# Reading a minibinder's interface with a DUF4365 protein

Our target is a DUF4365 domain-containing protein from Actinomycetes: MEQLQEGYMQSIAATAGCLFIKQERDMYGMDAMLVRPSSDPLGEETSFYVQLKSTTQISPRASAASFSYRFEQRSYMERLARPRKGIKSLLVVMAVPKGQLDWTSAQHSHLEVRQACYWASLEGSEIPEGVEKPYARISTVNLFNAEALSAIMTKIERGEPLND

Our starting design is a minibinder of 74 residues: HPTPRQLVARFLNDPEANRRLFYLLGRLMQLSAMLDDAEYEGAPDAEVERLRRQVAEVQASIREAWAVVRAMPN

Backbone model:
């Protein structure tokens, strides 16, 4: 599942004019960085960190408003919930089919990578006391496609909030 | 000026720019996490300022690395 999500992320990043940079280690609780270079010679690059998760236990539908993702460790959610003054950290969850043969479908005209990635900013979220495997609720409108990646980068560049 | 997509393509096609930017971005990630932890935990002002200076220095190096990429021929 990790290779499948990396392929998804690389494809979306390429489409949006971004770099997807996987770190060899996750010693800071983050798995990768998305980077958009600035066209302006005086401008700075825009970047954010991602925690990458994949699961076969969810199958979000476009008609559902949201779904729940359960963290395997409280510390993973705490890292995302912590207020940050610097580079933002987002959750990206991939819903993956249970059958490995269903992960992709290739045609002459296109490649499907199933099912989808969804993103969330959990900054400022409250985590119930004493819960070791907390849940995050993720809106289905947060489909991680090239348009979403570009919009996230623009909001970060402008200092705008990522949450509604 | 080149678009973000053009800059990414130039970066990916030059092994030296690739190696340097990956190193610097990895350093930025490490230092940014250390700074965030220091600020959150209320570390001494001198430690926080040292980390801020190190982040700024890496950011300056990243800007220089992208300037080299912007100057590359197509």
């Amino acid at each position: 599942m990790e290779q499948l999500q990396e392929g998804y992320m690389q494809s979306i990043a390429a489409t949006a004019g971004c770099l997807f940079i996987k770190q060899e280690r996750d010693m800071y609780g983050m798995d990768a960085m998305l980077v958009r270079p600035s066209s302006d010679p005086l401008g700075e690059e825009t970047s954010f960190y991602v925690q990458l998760k994949s699961t076969t236990q969810i199958s979000p539908r476009a008609s559902a408003a949201s779904f729940s993702y359960r963290f395997e460790q409280r510390s993973y959610m705490e890292r995302l919930a912590r207020p940050r003054k610097g580079i933002k950290s987002l959750l990206v969850v991939m819903a993956v089919p249970k059958g490995q043969l269903d992960w992709t479908s290739a045609q002459h005209s296109h490649l499907e990578v199933r099912q989808a990635c969804y993103w969330a900013s959990l900054e400022g979220s409250e985590i119930p006391e004493g819960v070791e495997k907390p849940y995050a609720r993720i809106s289905t409108v947060n489909l991680f496609n090239a348009e979403a990646l570009s919009a996230i980068m623009t909001k970060i560049e402008r200092g705008e909030p990522l949450n509604d | 000026h080149p678009t973000p997509r053009q800059l990414v393509a130039r970066f990916l096609n030059d092994p030296e720019a690739n190696r340097r930017l990956f190193y610097l971005l990895g350093r930025l990630m490490q230092l940014s996490a250390m700074l965030d932890d220091a600020e959150y935990e209320g570390a001494p002002d001198a430690e926080v300022e040292r980390l801020r200076r190190q982040v700024a220095e890496v950011q300056a190096s990243i800007r220089e690395a992208w300037a080299v990429v912007r100057a590359m021929p197509n």

Let's begin with the site. Its floor is made of target strands carrying L19, I21, M33, V35 and Y49. Toward one end lie the loop residues M27, Y28 and M30 and a group of arginines, R79, R82 and R84. Toward the other, a loop runs from P37 to E45. The binder has three helices: helix 2 stretches from the strands to the arginines, while helices 1 and 3 meet the region around the target's L19 and P37.

None of these binders has been made or tested, so every structure and binding effect is a prediction. We compare each variant with the best design so far, and its substitutions carry forward only if it comes out ahead.

## Helix 2 and its flanks

We start with M29E+R70D, which is predicted to bind far worse. In the starting design, the binder's M29 nestles among target Q23, M30 and Y49, while its R70, on helix 3, hydrogen bonds to the backbone of target S38 and leans on P41. The variant cannot be placed reliably on the target, so we have no new contacts to inspect. Burying a charge in methionine's place is a plausible cost, though either substitution could contribute.

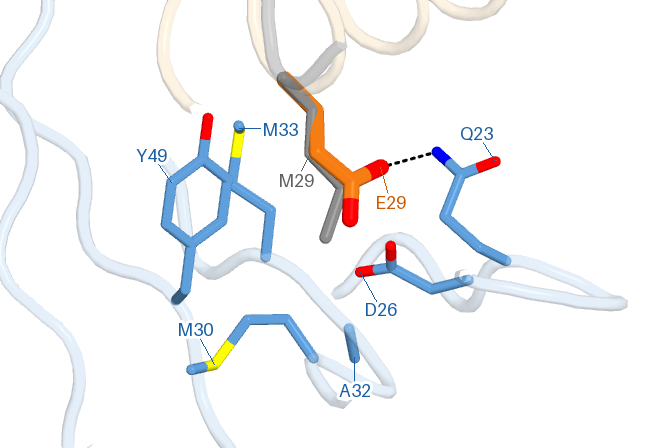
M29E is shown with the old side chain in gray, the new one in orange, and target residues including Q23, M30 and Y49 in blue. In every panel, a dashed line is a polar contact in that particular model; the text goes by what most predictions agree on, which may be fewer bonds.

Now take A33L+D37E, both on helix 2. This variant is predicted to bind far better, and we carry both substitutions forward. Alanine at binder position 33 touches only target Y28; leucine also reaches M30 and Y49, and its backbone hydrogen bonds to Y49. Glutamate at 37 keeps aspartate's salt bridges to target R79 and R82 and adds packing against Y28. The longer side chains seem to fill spare room, although we cannot divide the credit between them.

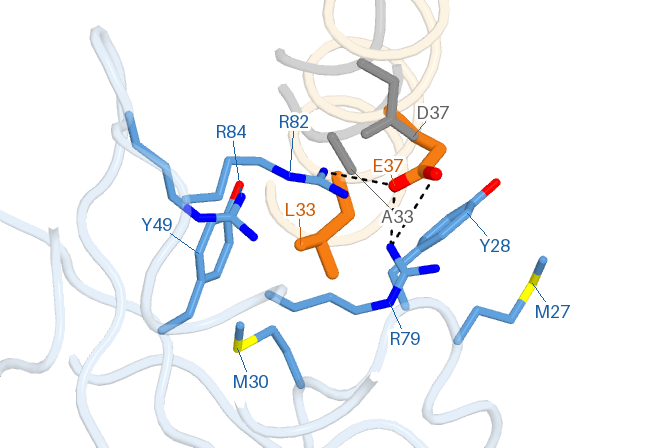
A33L and D37E appear beside target Y28, M30, Y49, R79 and R82.

With R5E+S32Q, the design is predicted to bind worse. On helix 1, the binder's R5 hydrogen bonds to the backbone of target T15; glutamate loses that bond and keeps only the contact with G17. At binder position 32, glutamine rests against target Y49 and I87, which serine only grazes, but neighboring L33 loses its backbone bond to Y49. The added packing may not repay the lost hydrogen bonding.

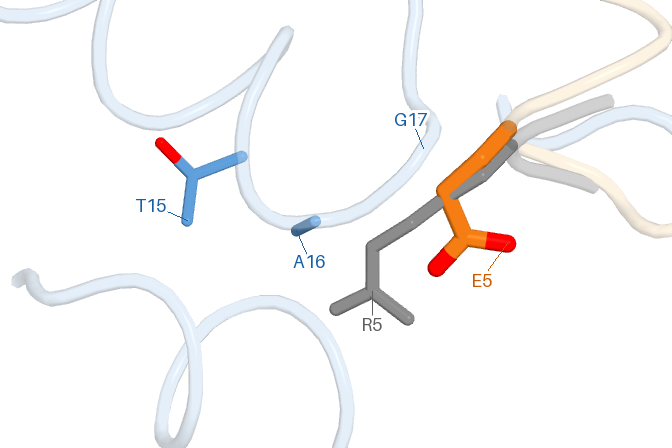
R5E is drawn with target T15, A16 and G17.

V8I+L33F is predicted to bind worse than the best design so far. Isoleucine at 8, on helix 1, keeps valine's contacts with target G17, L19 and P37 and adds C18. Phenylalanine at 33 keeps leucine's packing partners and reaches target R84, but the backbone bond to Y49 goes, and the binder's M29 loses touch with target A32 and M33. Perhaps the ring is bulky enough to change how helix 2 sits.

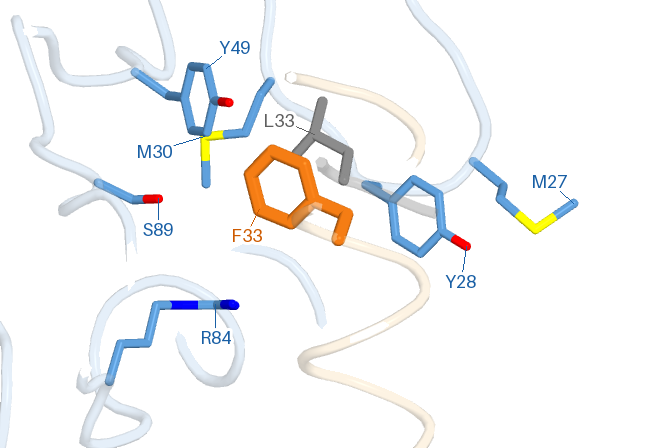
L33F is shown among target Y28, M30, Y49 and R84.

## Helix 1 and the middle of the site

Next comes P4L+E37I, predicted to bind far worse. Near the start of helix 1, leucine touches target R36 and P37 just as proline does, although the binder's R5 loses its bond to target T15. Isoleucine at 37 still meets target Y28 but cannot form salt bridges with R79 and R82. Losing that charge could matter, and so could losing a proline that stiffens the start of a helix.

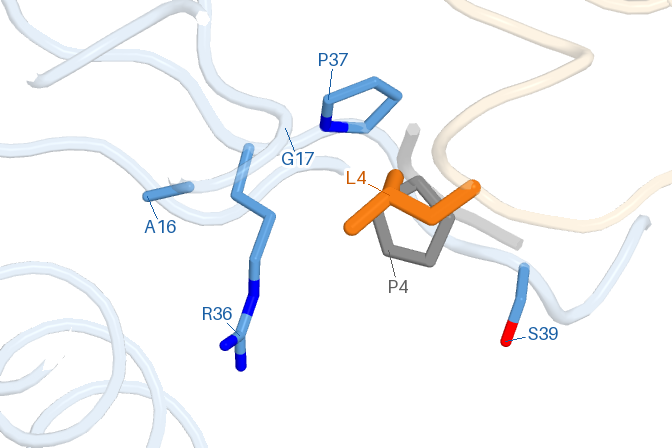
P4L appears with target G17, R36, P37 and S39.

For V8I+M34I, predicted binding is about the same. Isoleucine at 8 again adds target C18, and binder position 34, on helix 2, trades a contact with target Y28 for one with M27. We keep neither substitution, but we learn something: V8I seems harmless here, which points to L33F as the likelier problem in the earlier pair.

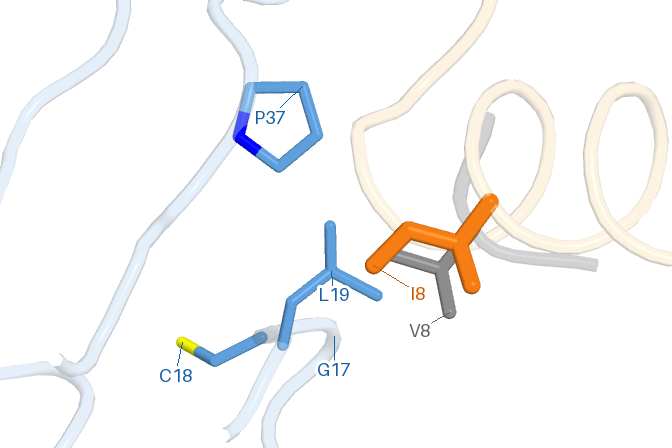
V8I is drawn beside target G17, C18, L19 and P37.

F11V+S32D+W66T, one substitution on each helix, is predicted to bind better and becomes the best design so far. Aspartate at 32 hydrogen bonds to target Y49 and lies against it, where serine hardly makes contact. The other substitutions remove packing: valine at 11 only brushes phenylalanine's partner, target L19, and threonine at 66 gives up tryptophan's hold on L19 and P37. Meanwhile the binder's L12 and F22 come into contact with L19, and its L25 with target M33. The gain may come from the new hydrogen bond, from this repacking, or from both.

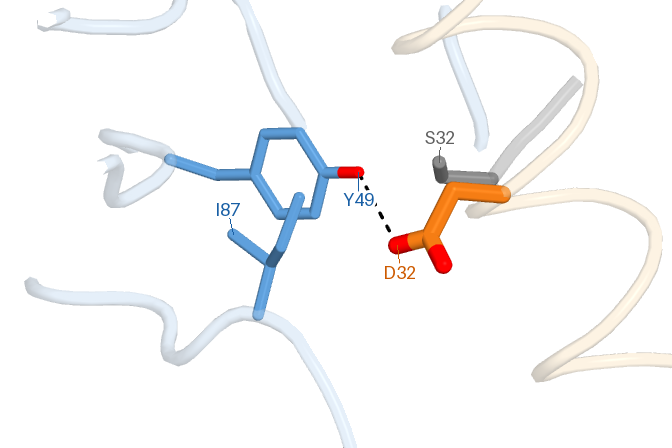
S32D is shown with target Y49 and I87.

On that background, V8L+I62V is predicted to bind worse. Leucine at 8 gains target A14 but lets go of P37, and the binder's L12 comes away from target L19. Position 62, on helix 3, only skims target E45 with either side chain. Since the contacts change around helix 1, leucine's shape may suit position 8 less well than that of valine or isoleucine, which both branch close to the backbone.

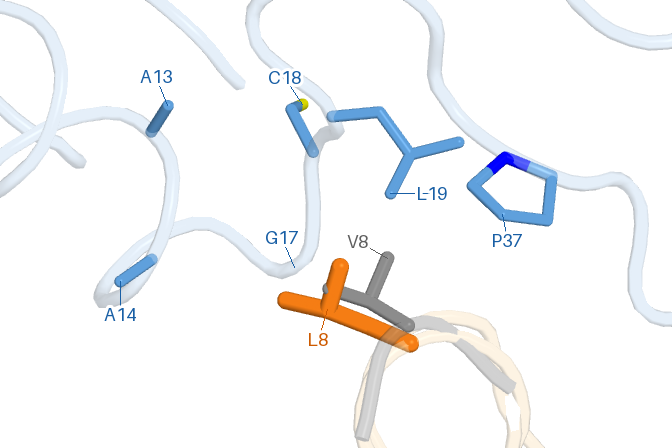
V8L appears among target A14, G17, C18, L19 and P37.

Consider R5N+L33E: it is predicted to bind far worse. Asparagine at 5 hydrogen bonds to the target backbone at G17 instead of T15. Glutamate at 33 forms a salt bridge with target R79, but gives up all of leucine's packing against M27, Y28, M30 and Y49. The binder's Q30 and M34 lose their contacts with that loop too. A likely reading is that a salt bridge is a poor exchange for a well-filled hydrophobic patch.

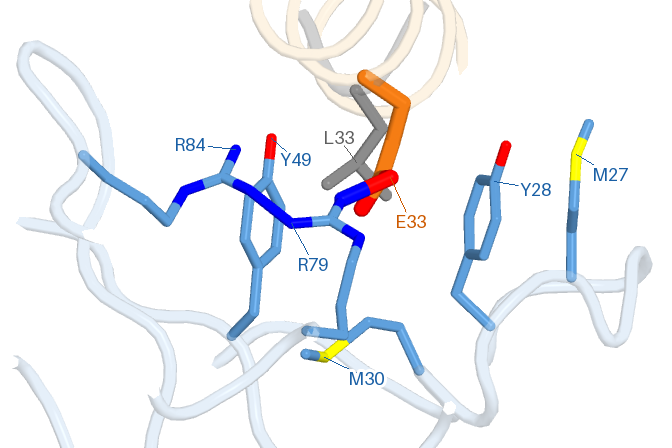
L33E is drawn with target M27, Y28, M30, Y49 and R79.

The variant P4F+M29D is predicted to bind far worse. In the best design so far, P4 rests on target R36, and M29 is surrounded by target Q23, M30, A32, M33 and Y49. No dependable bound arrangement emerges for the variant. That also happens with glutamate at 29, alongside a different substitution, which strengthens the suspicion that this largely nonpolar pocket disfavors an acid.

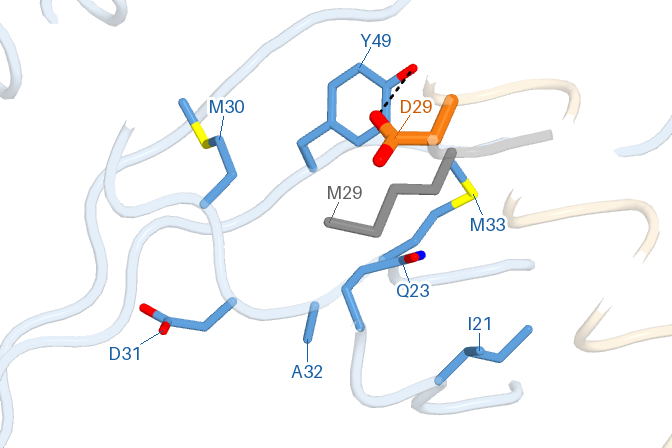
M29D is shown among target Q23, M30, A32, M33 and Y49.

## The outer loops and the strands between them

When we make P4Q+Y40D, the design is predicted to bind worse. Glutamine at 4 keeps the contact with target R36, adds S39 and hydrogen bonds to the backbone of P37. Aspartate at 40, on helix 2, stays against target R82 as tyrosine does and adds a salt bridge. The binder's L25 does lose target M33, but on the whole these contacts do not explain the result.

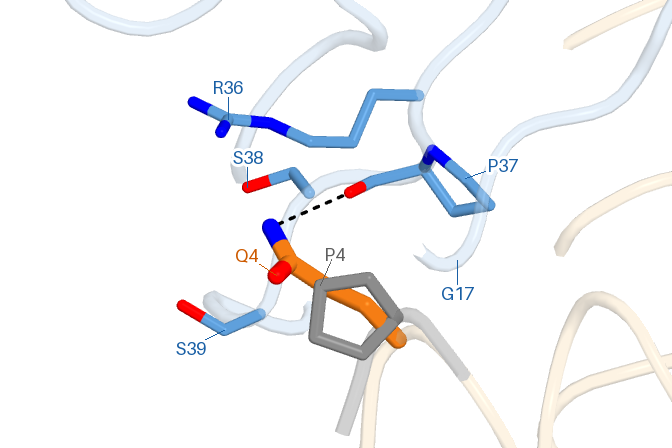
P4Q appears beside target R36, P37 and S39.

F22D+D36E+R70I leaves predicted binding about where it is. On helix 2, F22 covers target L19 and I21, whereas aspartate scarcely reaches I21. Glutamate at 36 keeps aspartate's salt bridge to target R84 but loses the one to R82. Isoleucine at 70 stays on target P41, without arginine's bonds to the backbone of S38 and D40. New hydrogen bonds, from binder P2's backbone to target S39 and from binder Q30 to target Q23, may offset these losses.

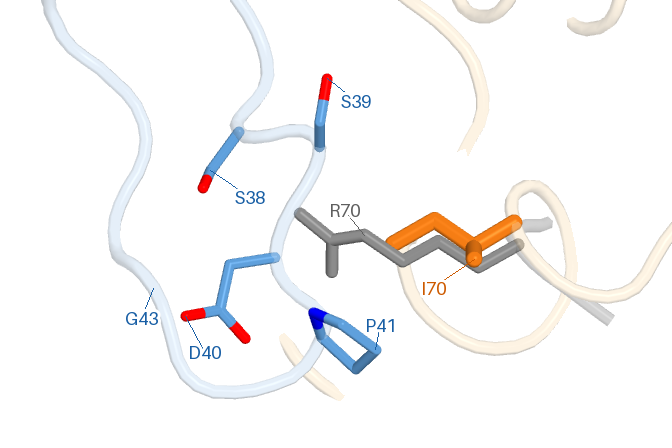
R70I is drawn with target S38, S39, D40 and P41.

Turn to R5Q+L25Y+M29F, which is predicted to bind about as well as the best design so far. Glutamine at 5 touches target G17 in place of bonding to T15. Tyrosine at 25, on helix 2, keeps leucine's contacts with target I21, M33 and V35 and extends to E45. Phenylalanine at 29 occupies much the same pocket as methionine, gaining target M27 and losing M33. So the pocket appears to accept another large hydrophobic side chain.

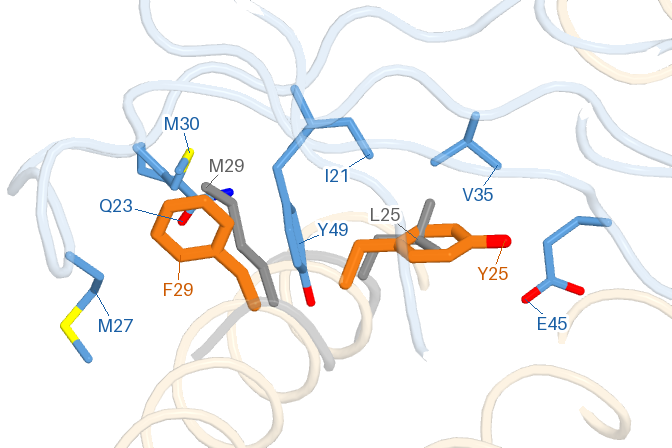
M29F and L25Y are shown with target I21, Q23, M30, V35, E45 and Y49.

With E37H+R63I+R70V, we see essentially no change in predicted binding. Histidine at 37 keeps target Y28 but loses the salt bridges to R79 and R82. On helix 3, isoleucine at 63 replaces a salt bridge to target E44 with packing against L42 and E44, and valine at 70 keeps only P41. The binder's H1 and P2 gain hydrogen bonds to target S39, possibly in compensation. Notice that E37's salt bridges are dispensable in this setting, so we should hesitate to blame their loss alone for the P4L+E37I result.

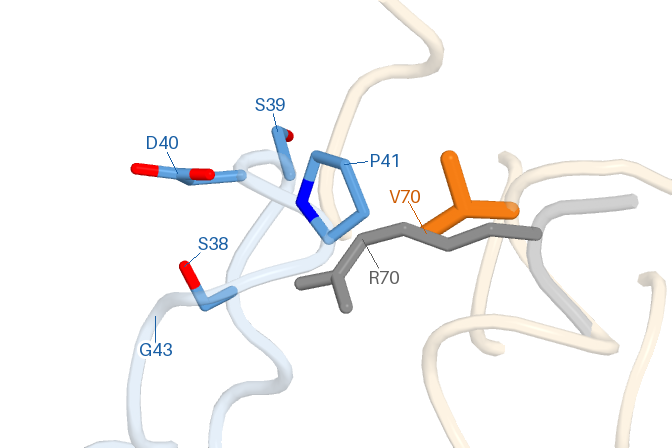
R70V appears next to target S38, D40, P41 and G43.

## Around Y49 and the arginines

M29F+D32S+Y40H is predicted to bind about equally well. Phenylalanine at 29 keeps all of methionine's partners and adds target D31, while histidine at 40 takes tyrosine's place against R82. Serine at 32 gives up the hydrogen bond to target Y49, but the binder's D36 now forms one while losing its salt bridge to R82. That handover may be why aspartate at 32 is not missed.

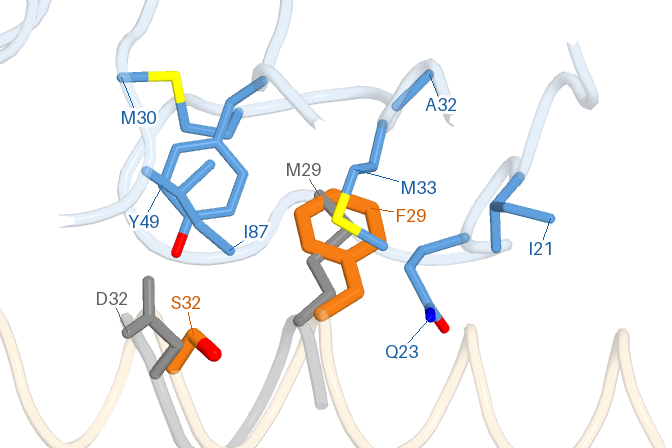
M29F and D32S are drawn among target Q23, M30, A32, M33, Y49 and I87.

The combination F22K+D36E+I62P is predicted to bind worse. Lysine at 22 keeps target I21 but loses L19, and the binder's L12 and L25 lose target L19 and M33, respectively. Glutamate at 36 again pairs only with R84, a change tolerated in an earlier variant. Proline at 62 has as little contact with target E45 as isoleucine does, but proline tends to disrupt a helix. Thinner packing on the strands and a disturbed helix 3 are both plausible causes.

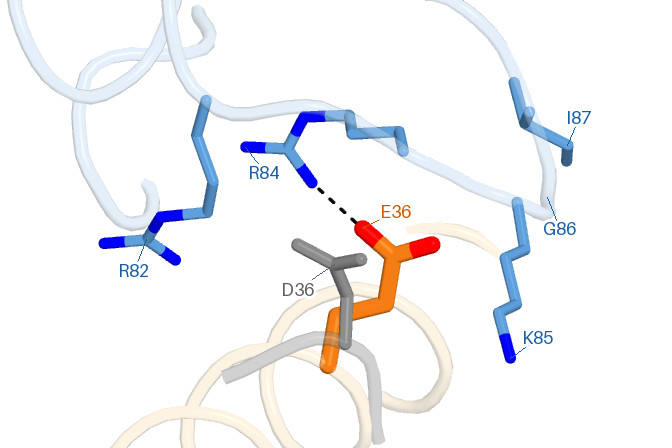
D36E is shown beside target R82, R84, K85 and I87.

And L33K+R63K? It is predicted to bind far worse. Lysine at 33 still touches target Y28 and M30, hydrogen bonds to Q23 and the M30 backbone, and forms a salt bridge with D26. Yet leucine's contacts with M27 and Y49 are gone, and the binder's Q30 and M34 again leave target M27 and Y28. Lysine at 63 loses arginine's salt bridge to target E44 and finds no lasting partner. That may contribute, but the resemblance to L33E suggests that position 33 is a poor home for a charge of either sign.

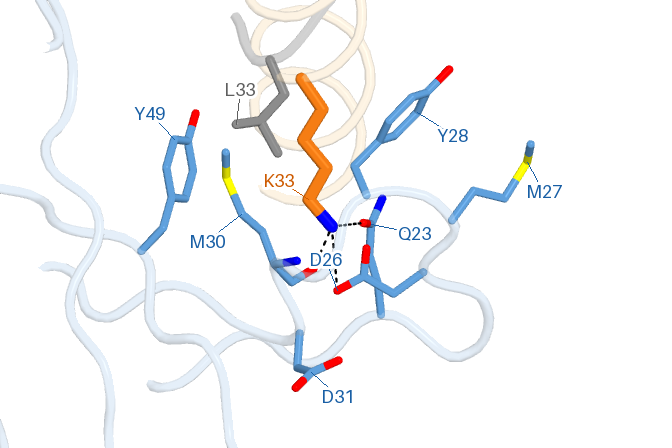
L33K appears with target Q23, D26, M27, Y28, M30 and Y49.

## The whole interface

The best design overall carries A33L+D37E and F11V+S32D+W66T: HPTPRQLVARVLNDPEANRRLFYLLGRLMQLDLMLDEAEYEGAPDAEVERLRRQVAEVQASIREATAVVRAMPN

It is predicted to bind far better than the starting design, and its interface is modelled with confidence.

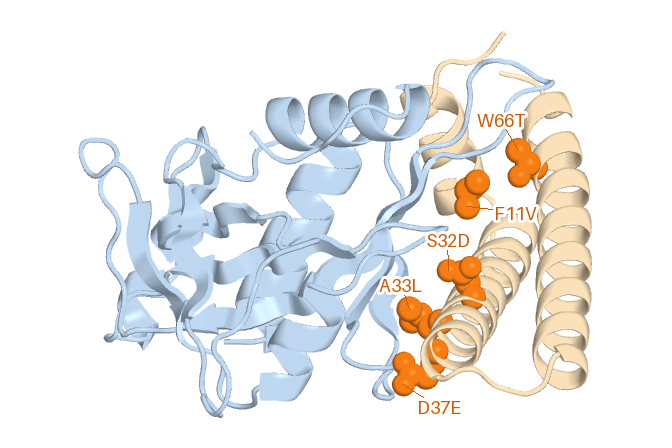
The whole final complex shows the target in pale blue and the binder in pale orange, with side chains that differ from the start as orange spheres.

So what does this target want? Above all, the predictions favor a hydrophobic center on helix 2. Binder position 29 takes methionine or phenylalanine, tucked between target M30, A32 and Y49. Position 33 does best with leucine, spread across target M27, Y28, M30 and Y49. Beside them, L25 and F22 cover the strands, with some room for substitution.

Around that center, the favored design places acids: D32 toward target Y49, and D36 and E37 toward the arginines. Each can be replaced in some combination without a predicted loss, as can R63 and R70 on helix 3. On helix 1, the predictions favor valine or isoleucine at 8 and keeping proline at 4, though that proline is never changed alone. Large aromatic side chains at 11 and 66 appear unnecessary.

The predictions argue most strongly against an acid at 29 or a charge at 33, and more tentatively against phenylalanine at 33, leucine at 8 and proline within helix 3. At the center of this site, they favor keeping well-fitted hydrophobic packing over trading it for a new salt bridge.